User: The target is an NADPH-dependent FMN reductase-like domain-containing protein.

Target sequence: MKVLLINGSPRMAGNTARALQEAAAALEAEGVEAEVAWIGNKEIRGCIACGICGKKGDHRCVFDADPCNELIQKAAEADGLIVGSPVYYAGAAGSLIALLDRMFYAGGSLLRFKPAAGVAVARRAGAIEAADQINKYFQINSMPVVGSSYWNIIFGRTPGDVEGDGEGLHTMRTLGRNMAWLMRCIEAGRAAGIEAPEIEPKPFTNFVREDLLEA

Starting binder: GLDEYFVDAIEGVIELILENPEEAKEILDNVAYAFGMSEDEKELIVKSMAEAIGDEDIAEAVATFLEVLENLNLSPELKQAIEDIKEKYGV

Expert: All the structures and binding effects discussed here come from computational prediction, not laboratory measurement.

User: The first mutant is E23D. Glu23, in the binder's second helix, lies against the target's Lys55 and forms a salt bridge with it. What does the edit do to predicted affinity?

Expert: It lowers it sharply, leaving no reliable bound arrangement. Aspartate keeps the charge but is one carbon shorter, so it may struggle to reach Lys55 in this starting design.

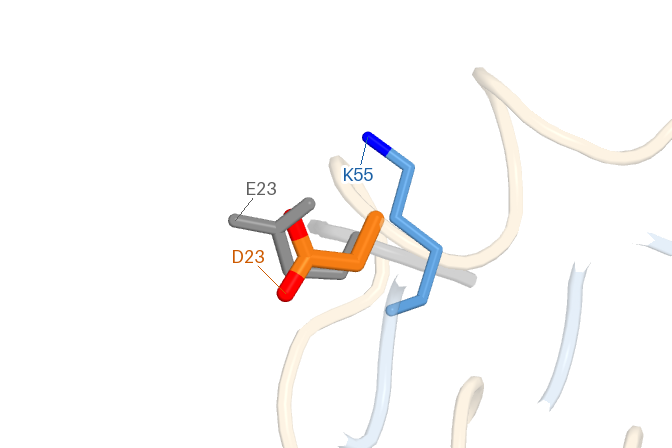
E23D beside the target's Lys55, with the old side chain gray, the new one orange and target residues blue. The close-ups each come from a single predicted structure, whose polar contacts are dashed; the text follows the consensus of the predictions, so the two can differ.

User: Next come D8L, L16E and E19I, in the binder's first helix. Asp8 touches the target's Phe63 and Asp64 and hydrogen-bonds to the backbone of Asp64 and Ala65. Leu16 rests against the target's Lys55 and Lys56, and Glu19 grazes Lys56. Can these edits be regarded as beneficial?

Expert: No, they are predicted to be highly detrimental, and the binder's placement becomes uncertain. Leucine cannot make Asp8's side-chain hydrogen bonds, and glutamate offers less nonpolar surface than Leu16, but no single edit can be blamed.

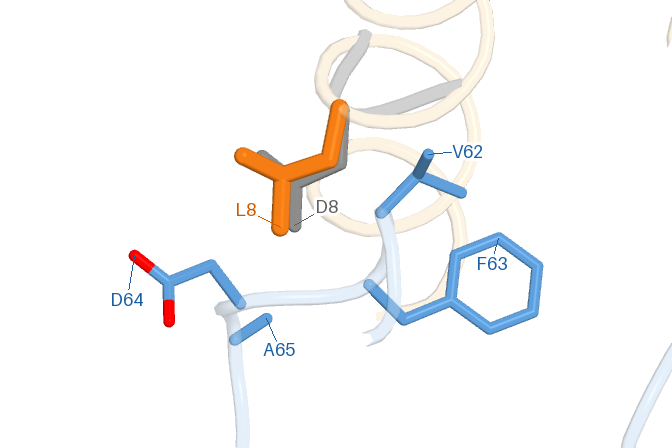
D8L near the target's Val62, Phe63, Asp64 and Ala65, with the mutant laid onto the earlier design's pose.

User: The binder's Ile27, in the second helix, sits against the target's Ile52 and Lys55. How does I27F alter recognition?

Expert: Predicted recognition worsens greatly, with no trustworthy docking. A rigid aromatic ring is probably too bulky for the space isoleucine fills.

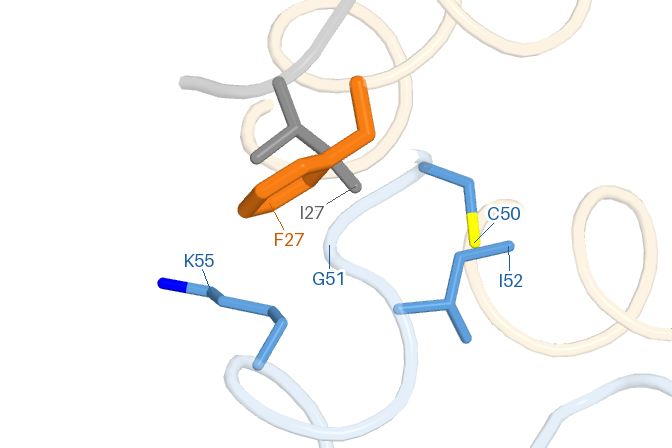
I27F with the target's Cys50, Gly51, Ile52 and Lys55.

User: The binder's Glu19 only brushes the target's Lys56. Does E19D improve or worsen binding?

Expert: Neither; it looks neutral in the prediction. Asp19 makes no lasting contact, which suggests the original touch mattered little. The starting binder remains the best design so far.

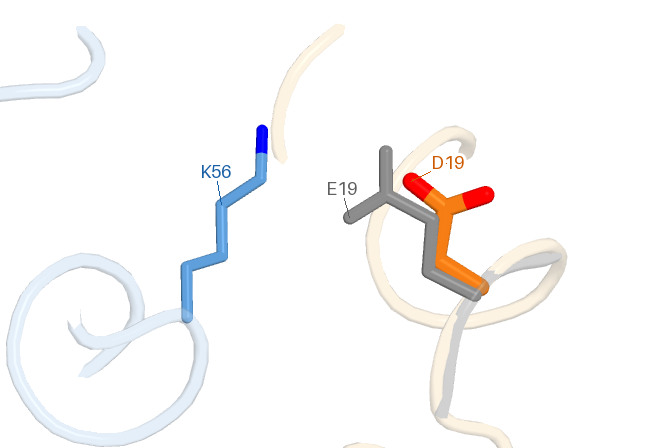
E19D near the target's Lys56.

User: Thr64, in the binder's fourth helix, has no consistent contact with the target. Does T64I improve complementarity?

Expert: Predicted binding improves, making this the best design so far. Yet Ile64 also stays off the target, and the binder's Glu4 loses contact with the target's Ala65. The contacts don't explain the gain.

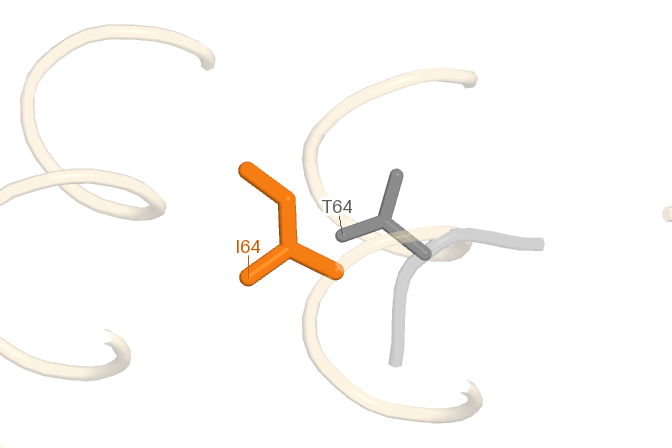
T64I, with no target residue close enough to be drawn.

User: Keeping T64I, the next mutant adds A9L, I14V and L16F in the first helix. Ala9 grazes the target's Ile48, Ile52, Val62 and Phe63, Ile14 has no regular contact, and Leu16 meets the target's Ile52, Lys55 and Lys56. What happens to predicted affinity?

Expert: It rises, and all three edits are carried forward. Leu9 settles against Ile48, Phe16 lies along both lysines, and Val14 stays off the target. The binder's Asn30 gains a hydrogen bond to the backbone of the target's Cys50, which the binder's Val31 now touches too. Meanwhile, the binder's Ile27 loses Lys55 and its Ala34 loses Ile48. Larger nonpolar side chains may cover Ile48 and the lysines' hydrocarbon stems better, though the credit cannot be divided.

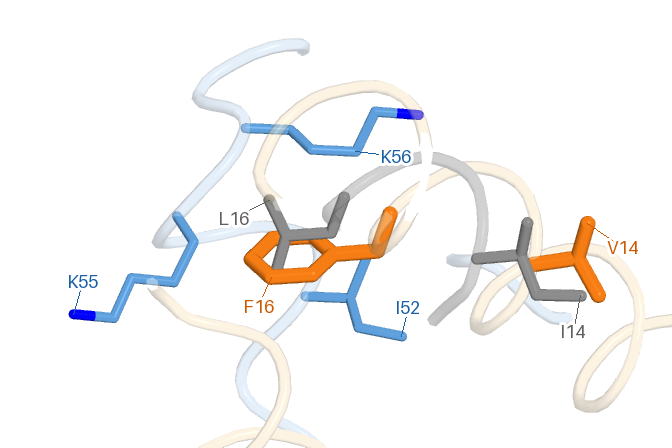
L16F and I14V with the target's Ile52, Lys55 and Lys56.

User: The binder's Tyr5 hydrogen-bonds to the target's Asp66 and Glu43 backbone, and contacts Arg45, Phe63, Ala65 and Asp66. Its Glu23 pairs with the target's Lys55. Are Y5N and E23Q beneficial together?

Expert: No, the predicted harm is severe, and no dependable complex emerges. Asparagine lacks tyrosine's reach and broad ring, while uncharged glutamine cannot form a salt bridge. Either loss could be responsible.

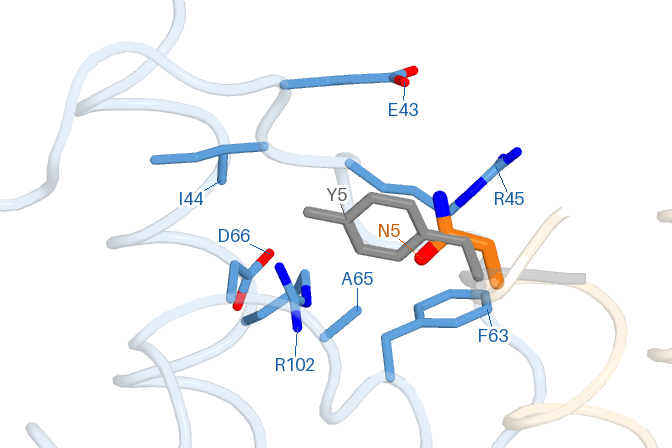
Y5N with the target's Glu43, Ile44, Arg45, Phe63, Ala65, Asp66 and Arg102.

User: The binder's Tyr5 and Asp8 both touch the target's Phe63 and hydrogen-bond to the loop stretch from Asp64 to Asp66. How do Y5K and D8I alter recognition?

Expert: Modelled recognition becomes far worse, with no convincing bound position. Lysine has no ring and isoleucine no polar side chain, so the pair probably dismantles the hold on that loop.

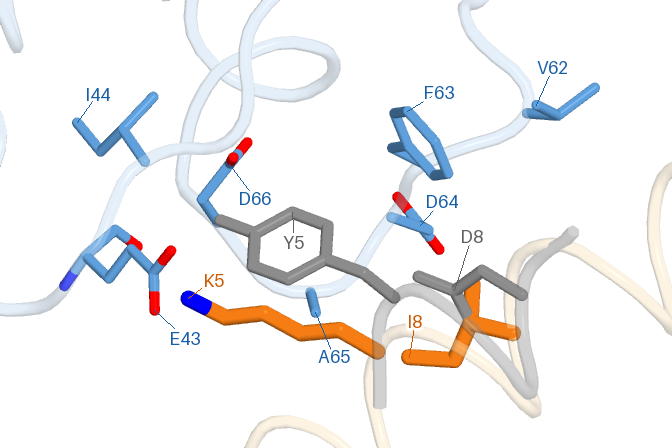
Y5K and D8I near the target's Glu43, Ile44 and Val62 to Asp66, with the mutant laid onto the earlier design's pose.

User: The binder's Leu9 leans on the target's Ile48. Can you tell me whether L9M improves or worsens binding?

Expert: It worsens predicted binding greatly, although Met9 still touches Ile48. The binder's Glu23 loses its salt bridge to Lys55, Asn30 its hydrogen bond to Cys50, and Val31 its contact there. The binder's Phe16, Glu26 and Ala34 gain contacts with Ile52, Lys55 and Ile48, respectively. The longer, unbranched methionine may shift how both helices sit.

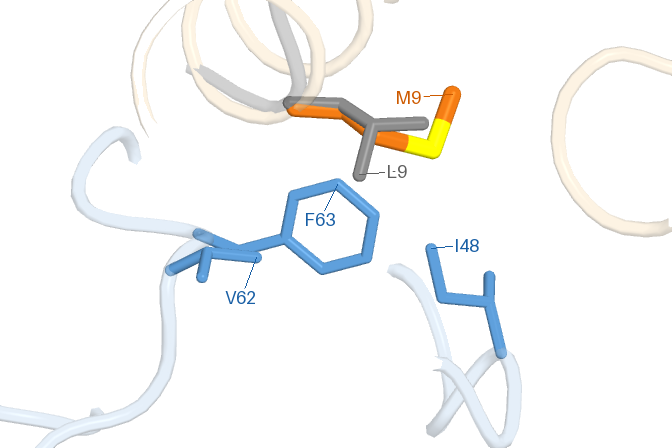
L9M with the target's Ile48, Val62 and Phe63.

User: The binder's Asp8 hydrogen-bonds to the target's Asp64 and Ala65 backbone, Glu19 skims the target's Lys56, and Val31 touches its Cys50. Do D8T, E19Q and V31K improve complementarity?

Expert: No, predicted binding is much worse, and the docking is unreliable. Threonine may fail to reproduce aspartate's hydrogen bonds, and lysine puts a charge at a nonpolar contact. Their separate effects are unknown.

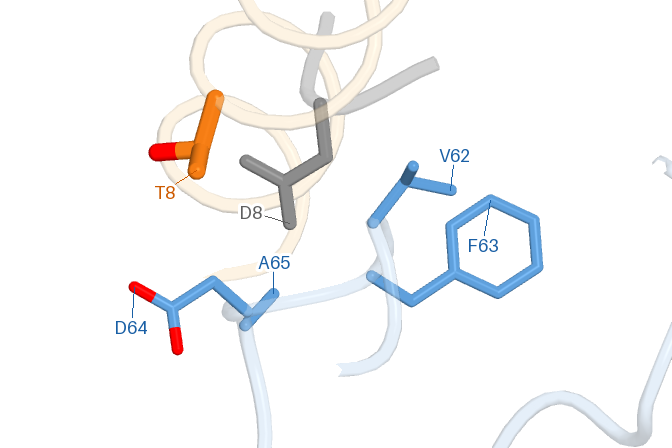
D8T near the target's Val62, Phe63, Asp64 and Ala65, with the mutant laid onto the earlier design's pose.

User: Asn20, in the loop after the binder's first helix, has no lasting target contact. What does N20F do to predicted affinity?

Expert: It raises it, giving a new best design so far. Phe20 reaches the target's Lys56, although the binder's Glu23 eases away from Lys55. The ring probably helps by covering more of Lys56's hydrocarbon stem, alongside Phe16.

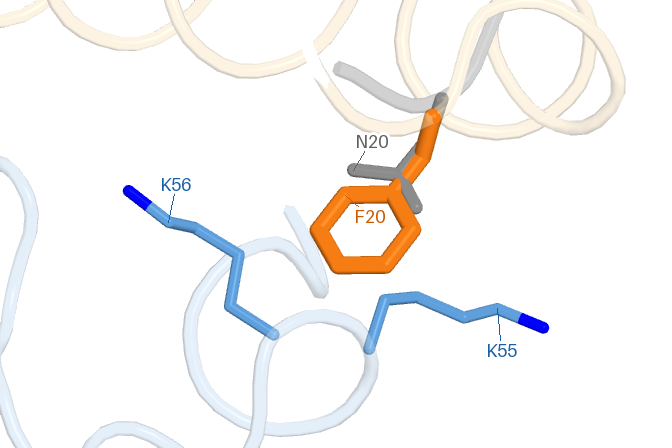
N20F with the target's Lys55 and Lys56.

User: Leu44, in the binder's third helix, makes no regular contact with the target. Can L44E be regarded as beneficial?

Expert: No, it is predicted to be inconsequential and is not kept. The new glutamate also stays off the target, which probably explains why the charge matters so little.

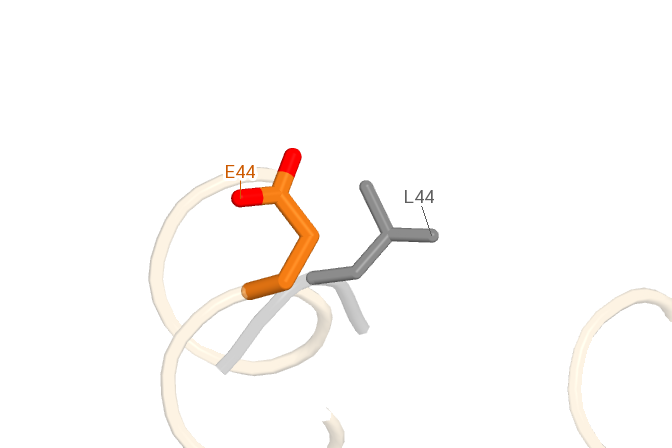
L44E, with no target residue near enough to be drawn.

User: Leu2, at the start of the binder's first helix, has no consistent target contact either. How does L2E alter recognition?

Expert: Predicted recognition is essentially unchanged, so Leu2 stays. Glu2 finds no partner. A salt bridge between the binder's Asp3 and the target's Arg45 disappears, suggesting it is dispensable.

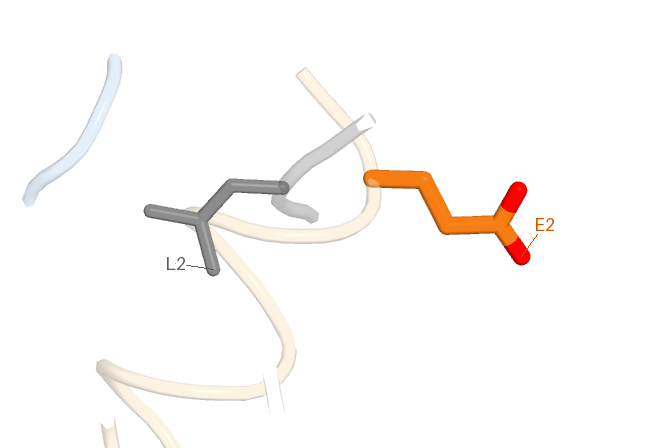
L2E, with the old binder laid onto the new pose and no target residue close enough to be drawn.

User: Asp29, in the binder's second helix, has no stable contact with the target. Does D29S improve or worsen binding?

Expert: It worsens predicted binding and is set aside. Ser29 stays off the target, the binder's Ile27 regains Lys55, and the bridge from Asp3 to Arg45 is lost. That bridge also vanished harmlessly with L2E, so the contacts offer no clear explanation.

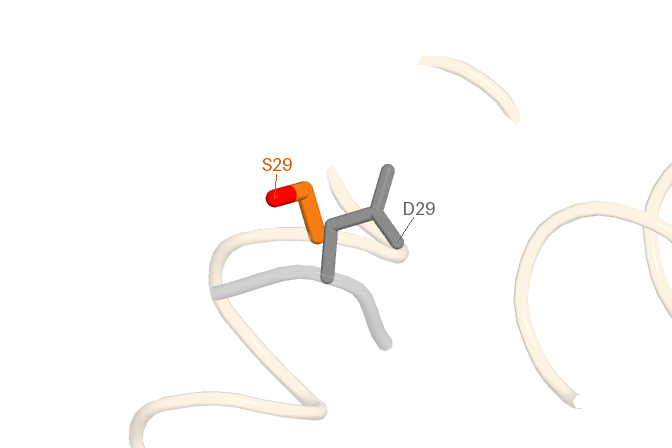
D29S, with no target residue in range to be drawn.

User: In the best design so far, Glu23 only grazes the target's Lys55, and Asp29 is off the interface. Do E23D and D29S together improve complementarity?

Expert: Yes, predicted binding improves, and both are kept. Asp23 lies against Lys55 and forms a salt bridge with it, Ser29 makes no lasting contact, and the Asp3 bridge is again absent. Since D29S alone hurt this same design, E23D makes the difference here, despite harming the starting binder. The intervening edits may have repositioned residue 23 so that the shorter acid fits.

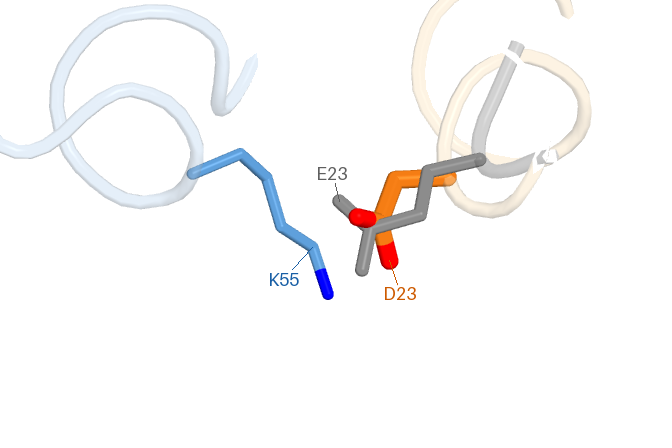
E23D beside the target's Lys55.

User: Which design is best overall?

Expert: That last mutant, carrying A9L, I14V, L16F, N20F, E23D, D29S and T64I. It is predicted to bind far better than the starting binder, with a confidently modelled interface.

Final binder: GLDEYFVDLIEGVVEFILEFPEDAKEILSNVAYAFGMSEDEKELIVKSMAEAIGDEDIAEAVAIFLEVLENLNLSPELKQAIEDIKEKYGV

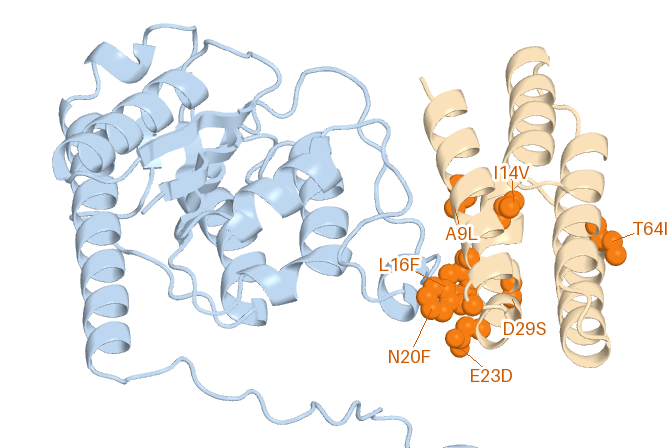
The whole final complex, with the target pale blue, the binder pale orange and side chains that differ from the start as orange spheres.

User: What does this target want from a binder?

Expert: The predictions favor tyrosine at binder position 5 and aspartate at 8. Tyr5 hydrogen-bonds to the target's Asp66 and the backbone of Glu43 and Arg45, while Asp8 engages the backbone of Asp64 and Ala65. Every mutant replacing either fared far worse, though always alongside other edits.

In the middle, they favor compact nonpolar side chains on the binder: Leu9 against the target's Ile48, Val62 and Phe63, Ile27 against Gly51 and Ile52, and Val31 against Cys50, whose backbone also hydrogen-bonds to the binder's Asn30.

The target's Lys55 and Lys56 appear to suit rings along their stems, from the binder's Phe16 and Phe20, with acids at 23 and 26 pairing with Lys55's charge. The preferred acid length at 23 depends on the rest of the design.

The predictions argue against methionine at binder position 9 and phenylalanine at 27. Positions 2, 19 and 44 tolerate the single edits tried, but 29 and 64 warn against assuming that a residue off the interface has no effect.